# Mutational analysis of a minibinder against a NUDIX domain-containing protein

The target is a NUDIX domain-containing protein from Bdellovibrionales.

Target sequence: MKSKDKYRRGVCGIFLAQDGLVLLGERQGQAGQWQFPQGGMEDGETIVEALHREMDEEVGIRKITILRQTEEWIAYNFPEGLFKKTHFIGQQHIYFVLDGSKIVAESIKERDEFARFAWFTPQQAYDRIVHWKKAAYLEALGLLGFPIKA

Starting binder sequence: NMEEILLVLLDLDPDSEEFREAVLELVASGELEAFLAAVKGQSDANQARIFYGMGEIGKNNPELRREMMAFMERNYSKEKQKRLYEIYRNR

Modelled complex:
Amino acid sequence: MKSKDKYRRGVCGIFLAQDGLVLLGERQGQAGQWQFPQGGMEDGETIVEALHREMDEEVGIRKITILRQTEEWIAYNFPEGLFKKTHFIGQQHIYFVLDGSKIVAESIKERDEFARFAWFTPQQAYDRIVHWKKAAYLEALGLLGFPIKA
Amino acid sequence: NMEEILLVLLDLDPDSEEFREAVLELVASGELEAFLAAVKGQSDANQARIFYGMGEIGKNNPELRREMMAFMERNYSKEKQKRLYEIYRNR
Repeated sequence: MKSKDKYRRGVCGIFLAQDGLVLLGERQGQAGQWQFPQGGMEDGETIVEALHREMDEEVGIRKITILRQTEEWIAYNFPEGLFKKTHFIGQQHIYFVLDGSKIVAESIKERDEFARFAWFTPQQAYDRIVHWKKAAYLEALGLLGFPIKA
Repeated sequence: NMEEILLVLLDLDPDSEEFREAVLELVASGELEAFLAAVKGQSDANQARIFYGMGEIGKNNPELRREMMAFMERNYSKEKQKRLYEIYRNR
């Protein structure tokens, strides 16, 4: 076995507005599929470098102010049986809460990954995320102090 | 199912080893054409992203390259092929 990392490492950004709303992007070509901006780490990057790169790429935001983060990696498995020969079985992320108080979601241009952006409650983020990411969202949002229920 | 495979591949960096492994499994299992049909239903940006990643793999994988080219000739106009290439070039 060559690789020990069965969960691809990445970062997830939660832009927080002053009214407690969080920023979600609607995935291109997947109407109704809203999620936090996220992306994988590249070789040689620190976690914070990956965060800056991913938020620029996914949201177009270069000025990042980190308010808090999860201390542990939070993992999820991809649906069972999708891949039989790959070494990976899922993804794991550090979740960052970022200052979103200056963001106008309607002004964010269409991106490669996201067709548009909007503000949601933390509960709506959990309710809308694809089923195999729900447990990870519940854990991350709970650890970060957001009001949500399973 | 092919929709879930597509969502996973769209989450992966097209330059990643994870993406490469997933694509090569689709080739080996004979499922590449079904996957490409699912890709065809996506936005131009998502199609360009997937084709960029698969094109890089195809530089050293003739079977993948042949299947992709055949699928594109059957299912894409020359104008659409140029549009997707331009999105990829300007990435």

All structures and outcomes here are computed predictions, not experimental measurements.

## 1. p.Asp13Ile + p.Glu18Tyr + p.Asn46Asp + p.Arg49Leu

Predicted binding is essentially unchanged, and the starting design is retained. Binder Tyr18 adds contacts with target Ser3, Asp5 and His87, while binder helix 4 loses its hydrogen bond to target Gln28 and its salt bridge to target Glu113. These changes may offset each other.

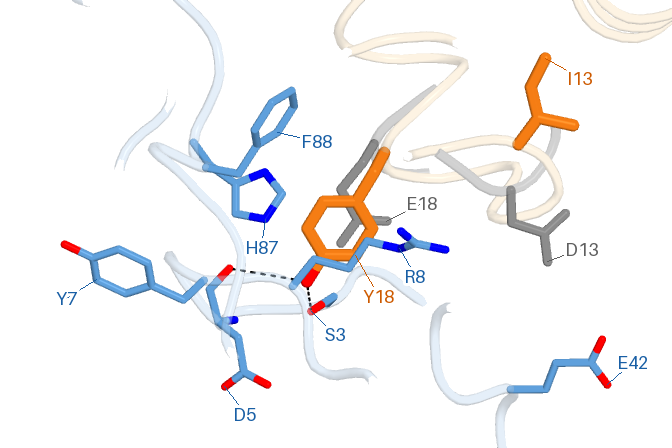
p.Glu18Tyr + p.Asp13Ile near target Arg8, His87 and Phe88, with old side chains gray, new ones orange and target residues blue. Only one of the repeated predictions is pictured each time, with dashes for its possible hydrogen bonds; a bond that most other predictions lack is treated as absent in the text.

## 2. p.Leu10Phe

This variant is a better predicted binder and becomes the best design so far. Either side chain only grazes target Arg27 and Glu113, although neighboring binder Leu7 now rests against target Gln33. The benefit may be indirect, arising from how helix 1 sits.

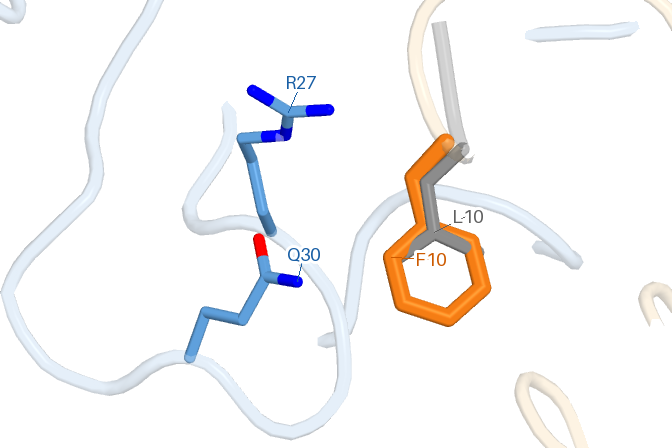
p.Leu10Phe with target Arg27 and Gln30.

## 3. p.Leu7Val

Predicted binding is weaker, so leucine stays. Binder Leu7 lies against target Arg27, Gln30, Gln33 and Trp132, and its backbone hydrogen-bonds to that arginine. Valine keeps only the tryptophan contact, suggesting that it is too short to span this patch.

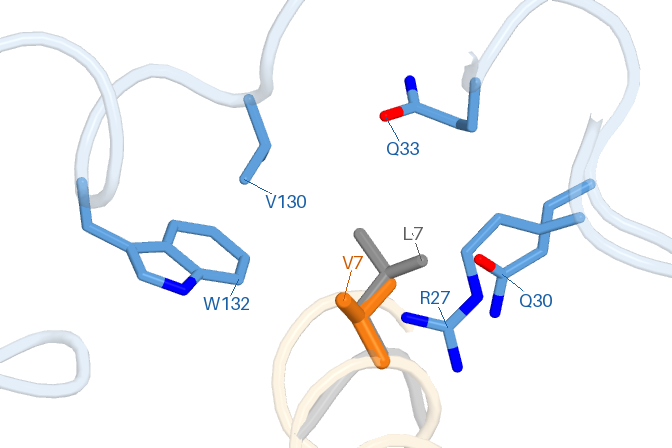
p.Leu7Val with target Arg27, Gln30, Gln33 and Trp132.

## 4. p.Asn1Leu + p.Leu7Tyr + p.Val8Asn + p.Leu9Met

The combination gives a large predicted loss and is discarded. The binder can no longer be placed reliably. Making binder Val8 polar beside target Phe78 and Phe83 could be costly, as could a bulky ring at binder position 7, but neither mutation is isolated.

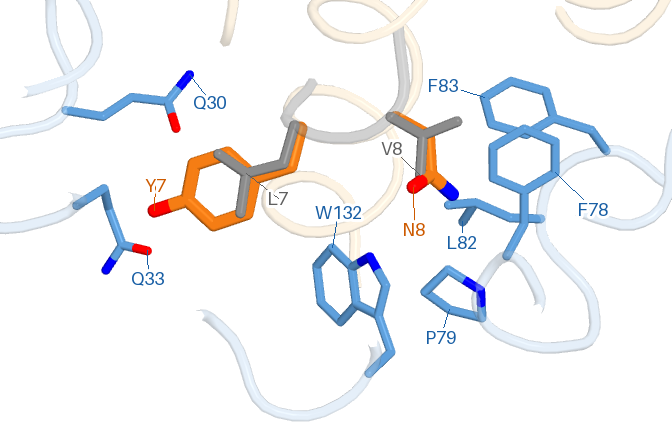
p.Leu7Tyr + p.Val8Asn with target Phe78, Phe83 and Trp132.

## 5. p.Leu12Gln

The variant is far inferior by the score and is dropped. Binder Leu12, in the loop after helix 1, only brushes target Arg8, Phe78, Phe88 and Gln91, yet glutamine leaves the binding mode uncertain. A polar amide may be poorly suited to this partly aromatic neighborhood.

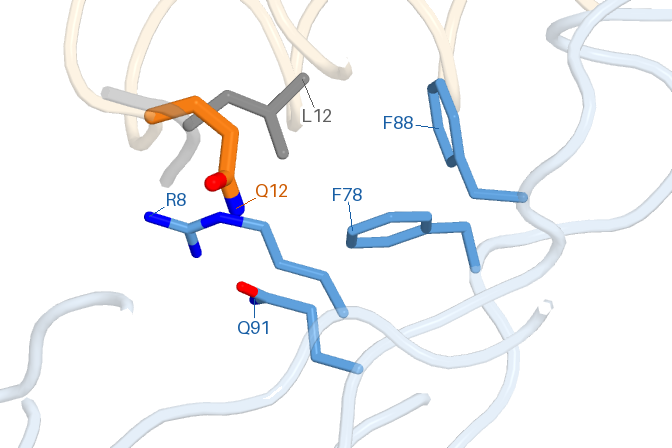
p.Leu12Gln, laid onto the earlier design's pose, with target Arg8, Phe78, Phe88 and Gln91.

## 6. p.Leu6Ile

Predicted binding stays about level, and the mutation is not kept. Both isomers make only glancing contact with target Gln30, consistent with a peripheral position on helix 1.

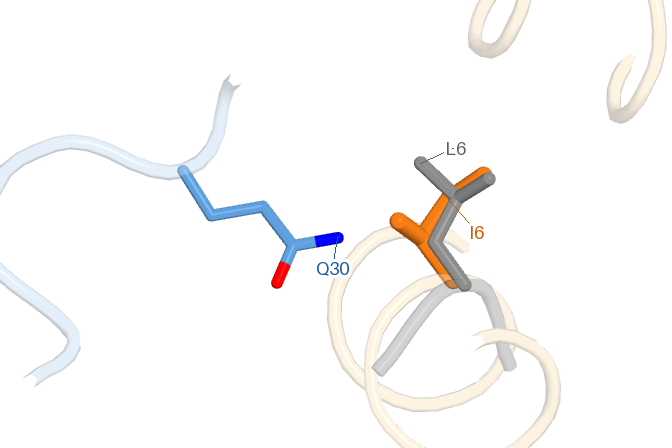
p.Leu6Ile beside target Gln30.

## 7. p.Glu25Ser

This mutation brings a predicted gain and is carried forward. Serine gives up some of glutamate's contacts with target Lys84 and Lys85, but still touches target Phe83 and hydrogen-bonds to the target's Lys84 backbone. Binder Ile5 and Leu26 now also meet that phenylalanine, so a smaller residue on helix 2 may let both helices settle around the ring.

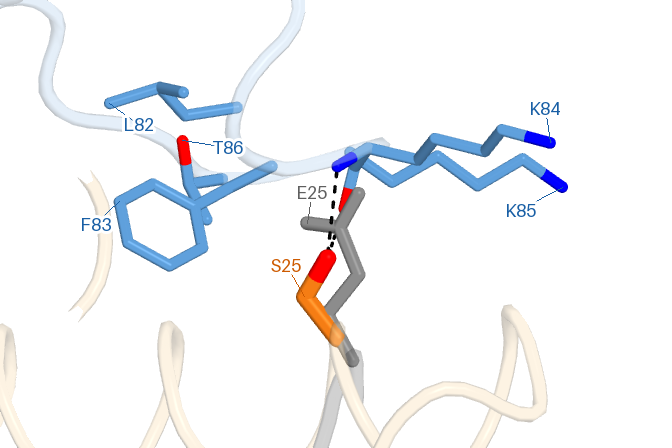
p.Glu25Ser with target Phe83, Lys84 and Lys85.

## 8. p.Tyr88Trp

The result is a poorer predicted binder, and tyrosine is retained. Neither residue at this helix 6 position contacts the target consistently, so the contacts do not explain the loss.

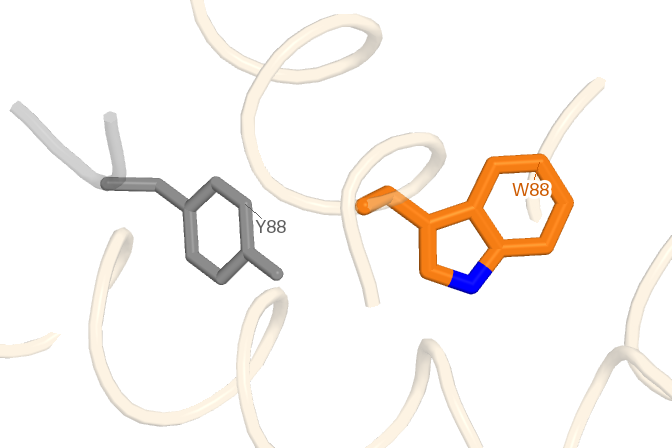
p.Tyr88Trp, with the old binder laid onto the new pose and no target residue close enough to draw.

## 9. p.Ile5Ala

The variant is comparable by the score and is not adopted. Alanine loses isoleucine's contact with target Leu82 but still reaches target Phe83, suggesting that bulk is dispensable here.

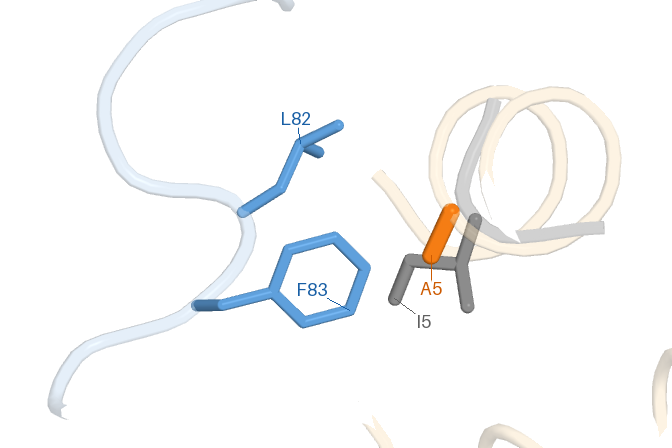
p.Ile5Ala with target Leu82 and Phe83.

## 10. p.Leu7Met + p.Leu12Met + p.Phe51Tyr + p.Asn75His

Predicted binding is stronger, and all four mutations enter the best design so far. Binder Met7 exchanges contact with target Gln30 for target Val130, while keeping target Gln33, Trp132 and the backbone hydrogen bond to Arg27. Binder Met12 lies against target Phe78, as leucine does in the preceding design, and binder Tyr51 and His75 make no persistent target contact. A flexible methionine may fit the patch around target Trp132 better, but no single mutation can be credited.

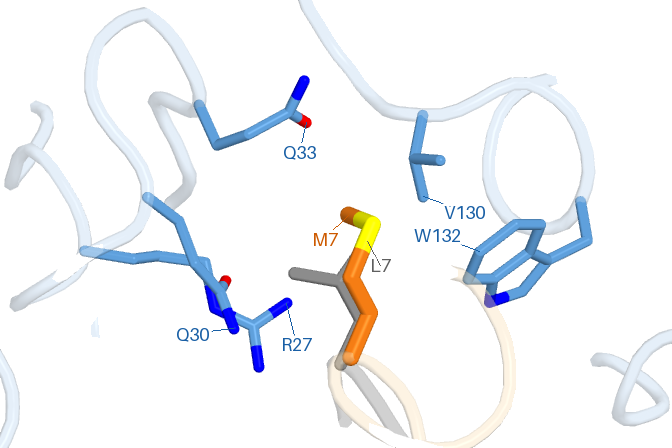
p.Leu7Met with target Arg27, Gln33, Val130 and Trp132.

## 11. p.Asp11Asn

A large predicted loss follows, and aspartate stays. Binder Asp11 forms salt bridges with target Arg27 and Lys133, whereas the asparagine variant has no dependable placement. Because asparagine is similar in size but neutral, the negative charge appears important, despite the nearby like charge of target Glu113.

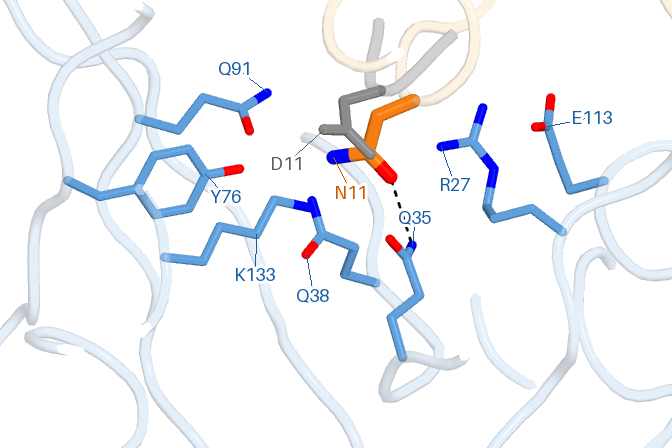
p.Asp11Asn with target Arg27, Gln91, Glu113 and Lys133.

## 12. p.Glu3Gln + p.Glu4Leu + p.Ile5Val + p.Ser25Glu

This variant is a much poorer predicted binder and is set aside. Binder Leu4 preserves packing with target Pro79, Leu82 and Trp132 but loses glutamate's hydrogen bond to target His131. Binder Val5 keeps isoleucine's partners, and position 3 remains unengaged. Restoring binder Glu25 adds contacts along the target's Lys84 loop, yet reverses the favorable mutation of variant 7. That reversal and the missing hydrogen bond may both contribute.

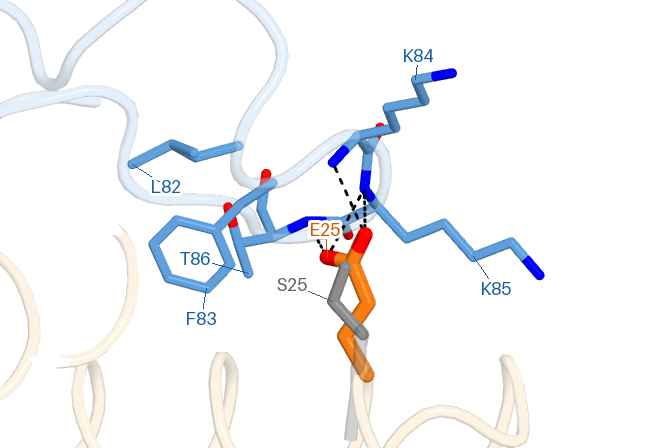
p.Ser25Glu with target Phe83, Lys84, Lys85 and Thr86.

## 13. p.Glu4Ser + p.Met7Leu + p.Phe10Tyr + p.Glu18Asp

Predicted binding is far weaker, and none of these mutations is kept. Binder Ser4 lacks glutamate's contacts with target Pro79 and His131, and binder Leu7 trades target Val130 for Gln30. Binder Asp18 keeps the salt bridge to target Arg8 but loses the hydrogen bond to target Gln91, while binder Tyr10 remains marginal. The effects cannot be separated, although the bond to target His131 also disappears in variants 3 and 12.

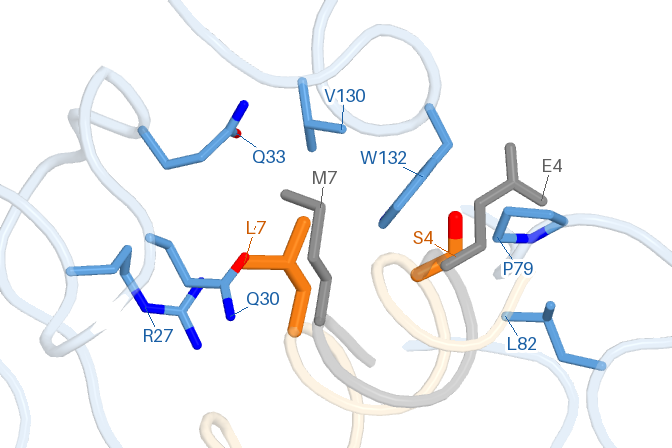
p.Met7Leu + p.Glu4Ser with target Gln30, Pro79, Val130 and Trp132.

## 14. p.Glu56Gln

There is no appreciable predicted change, so the best design so far stands. Neither side chain at this helix 4 position steadily engages the target, which fits the indifference to charge.

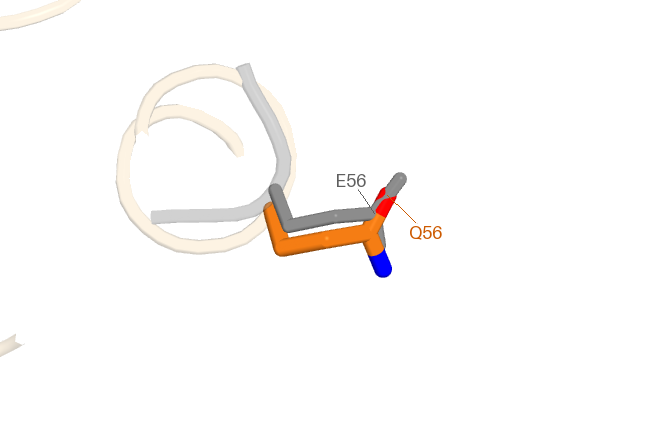
p.Glu56Gln, with no target residue near enough to show.

## 15. p.Phe10Pro

By the score, this variant is greatly inferior, and phenylalanine remains. The binder shifts: its Met7 loses the backbone hydrogen bond to target Arg27, and its Ile5 and Val8 leave target Phe83. Proline lacks a backbone amide hydrogen and probably distorts helix 1, disturbing contacts well beyond its own position.

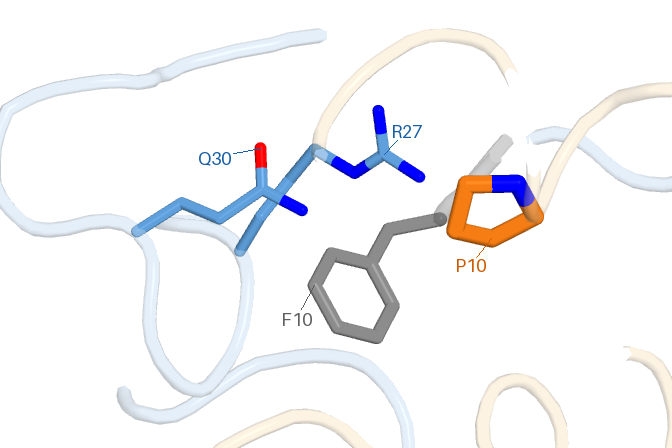
p.Phe10Pro with target Arg27 and Gln30.

## 16. p.Glu17Val

The mutation produces a predicted loss and is not retained. Both residues touch target Phe88, but neighboring binder Glu18 loses its hydrogen bond to target Gln91. Valine's low helix propensity may unsettle this end of helix 2.

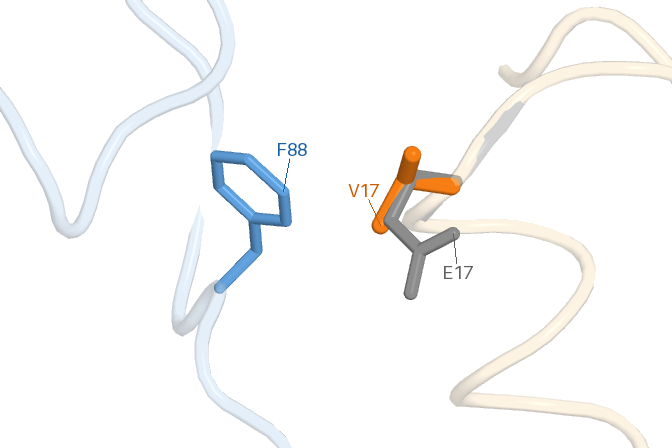
p.Glu17Val beside target Phe88.

## Final design and target preferences

The overall best is variant 10, a far better predicted binder than the starting design, with a confidently modelled interface. It carries p.Leu7Met + p.Leu10Phe + p.Leu12Met + p.Glu25Ser + p.Phe51Tyr + p.Asn75His.

Final binder sequence: NMEEILMVLFDMDPDSEEFREAVLSLVASGELEAFLAAVKGQSDANQARIYYGMGEIGKNNPELRREMMAFMERHYSKEKQKRLYEIYRNR

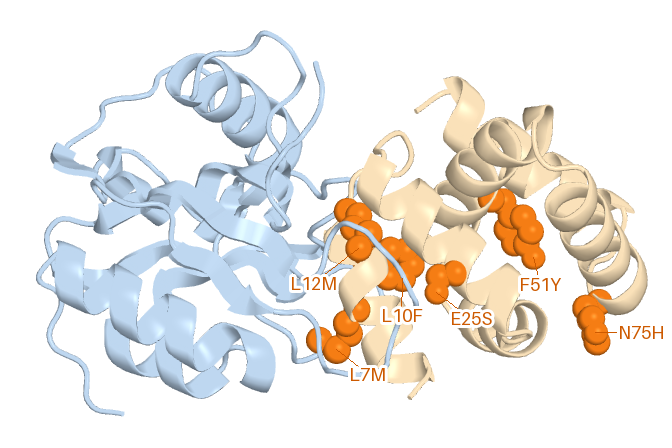
The final complex, with the target pale blue, the binder pale orange and side chains that differ from the start as orange spheres.

The predictions favor an interface carried by binder helices 1 and 2 and their connecting loop. Its nonpolar part has methionine or leucine at binder position 7 against target Trp132, binder Val8 against target Phe78 and Phe83, and leucine or methionine at binder position 12 beside target Phe78. On the binder, phenylalanine is preferred to leucine at position 10 and serine to glutamate at position 25, while positions 5 and 6 tolerate the nonpolar replacements tested alone.

Among polar contacts, the predictions most clearly favor a negative charge at binder position 11, paired with target Arg27 and Lys133. Less direct evidence supports binder Glu4 and Glu18, which reach target His131 and Gln91, respectively. Binder changes to avoid, according to the predictions, are neutralizing Asp11, making position 12 (and possibly 8) polar, placing valine at 7 or 17 or tryptophan at 88, and interrupting helix 1 with proline.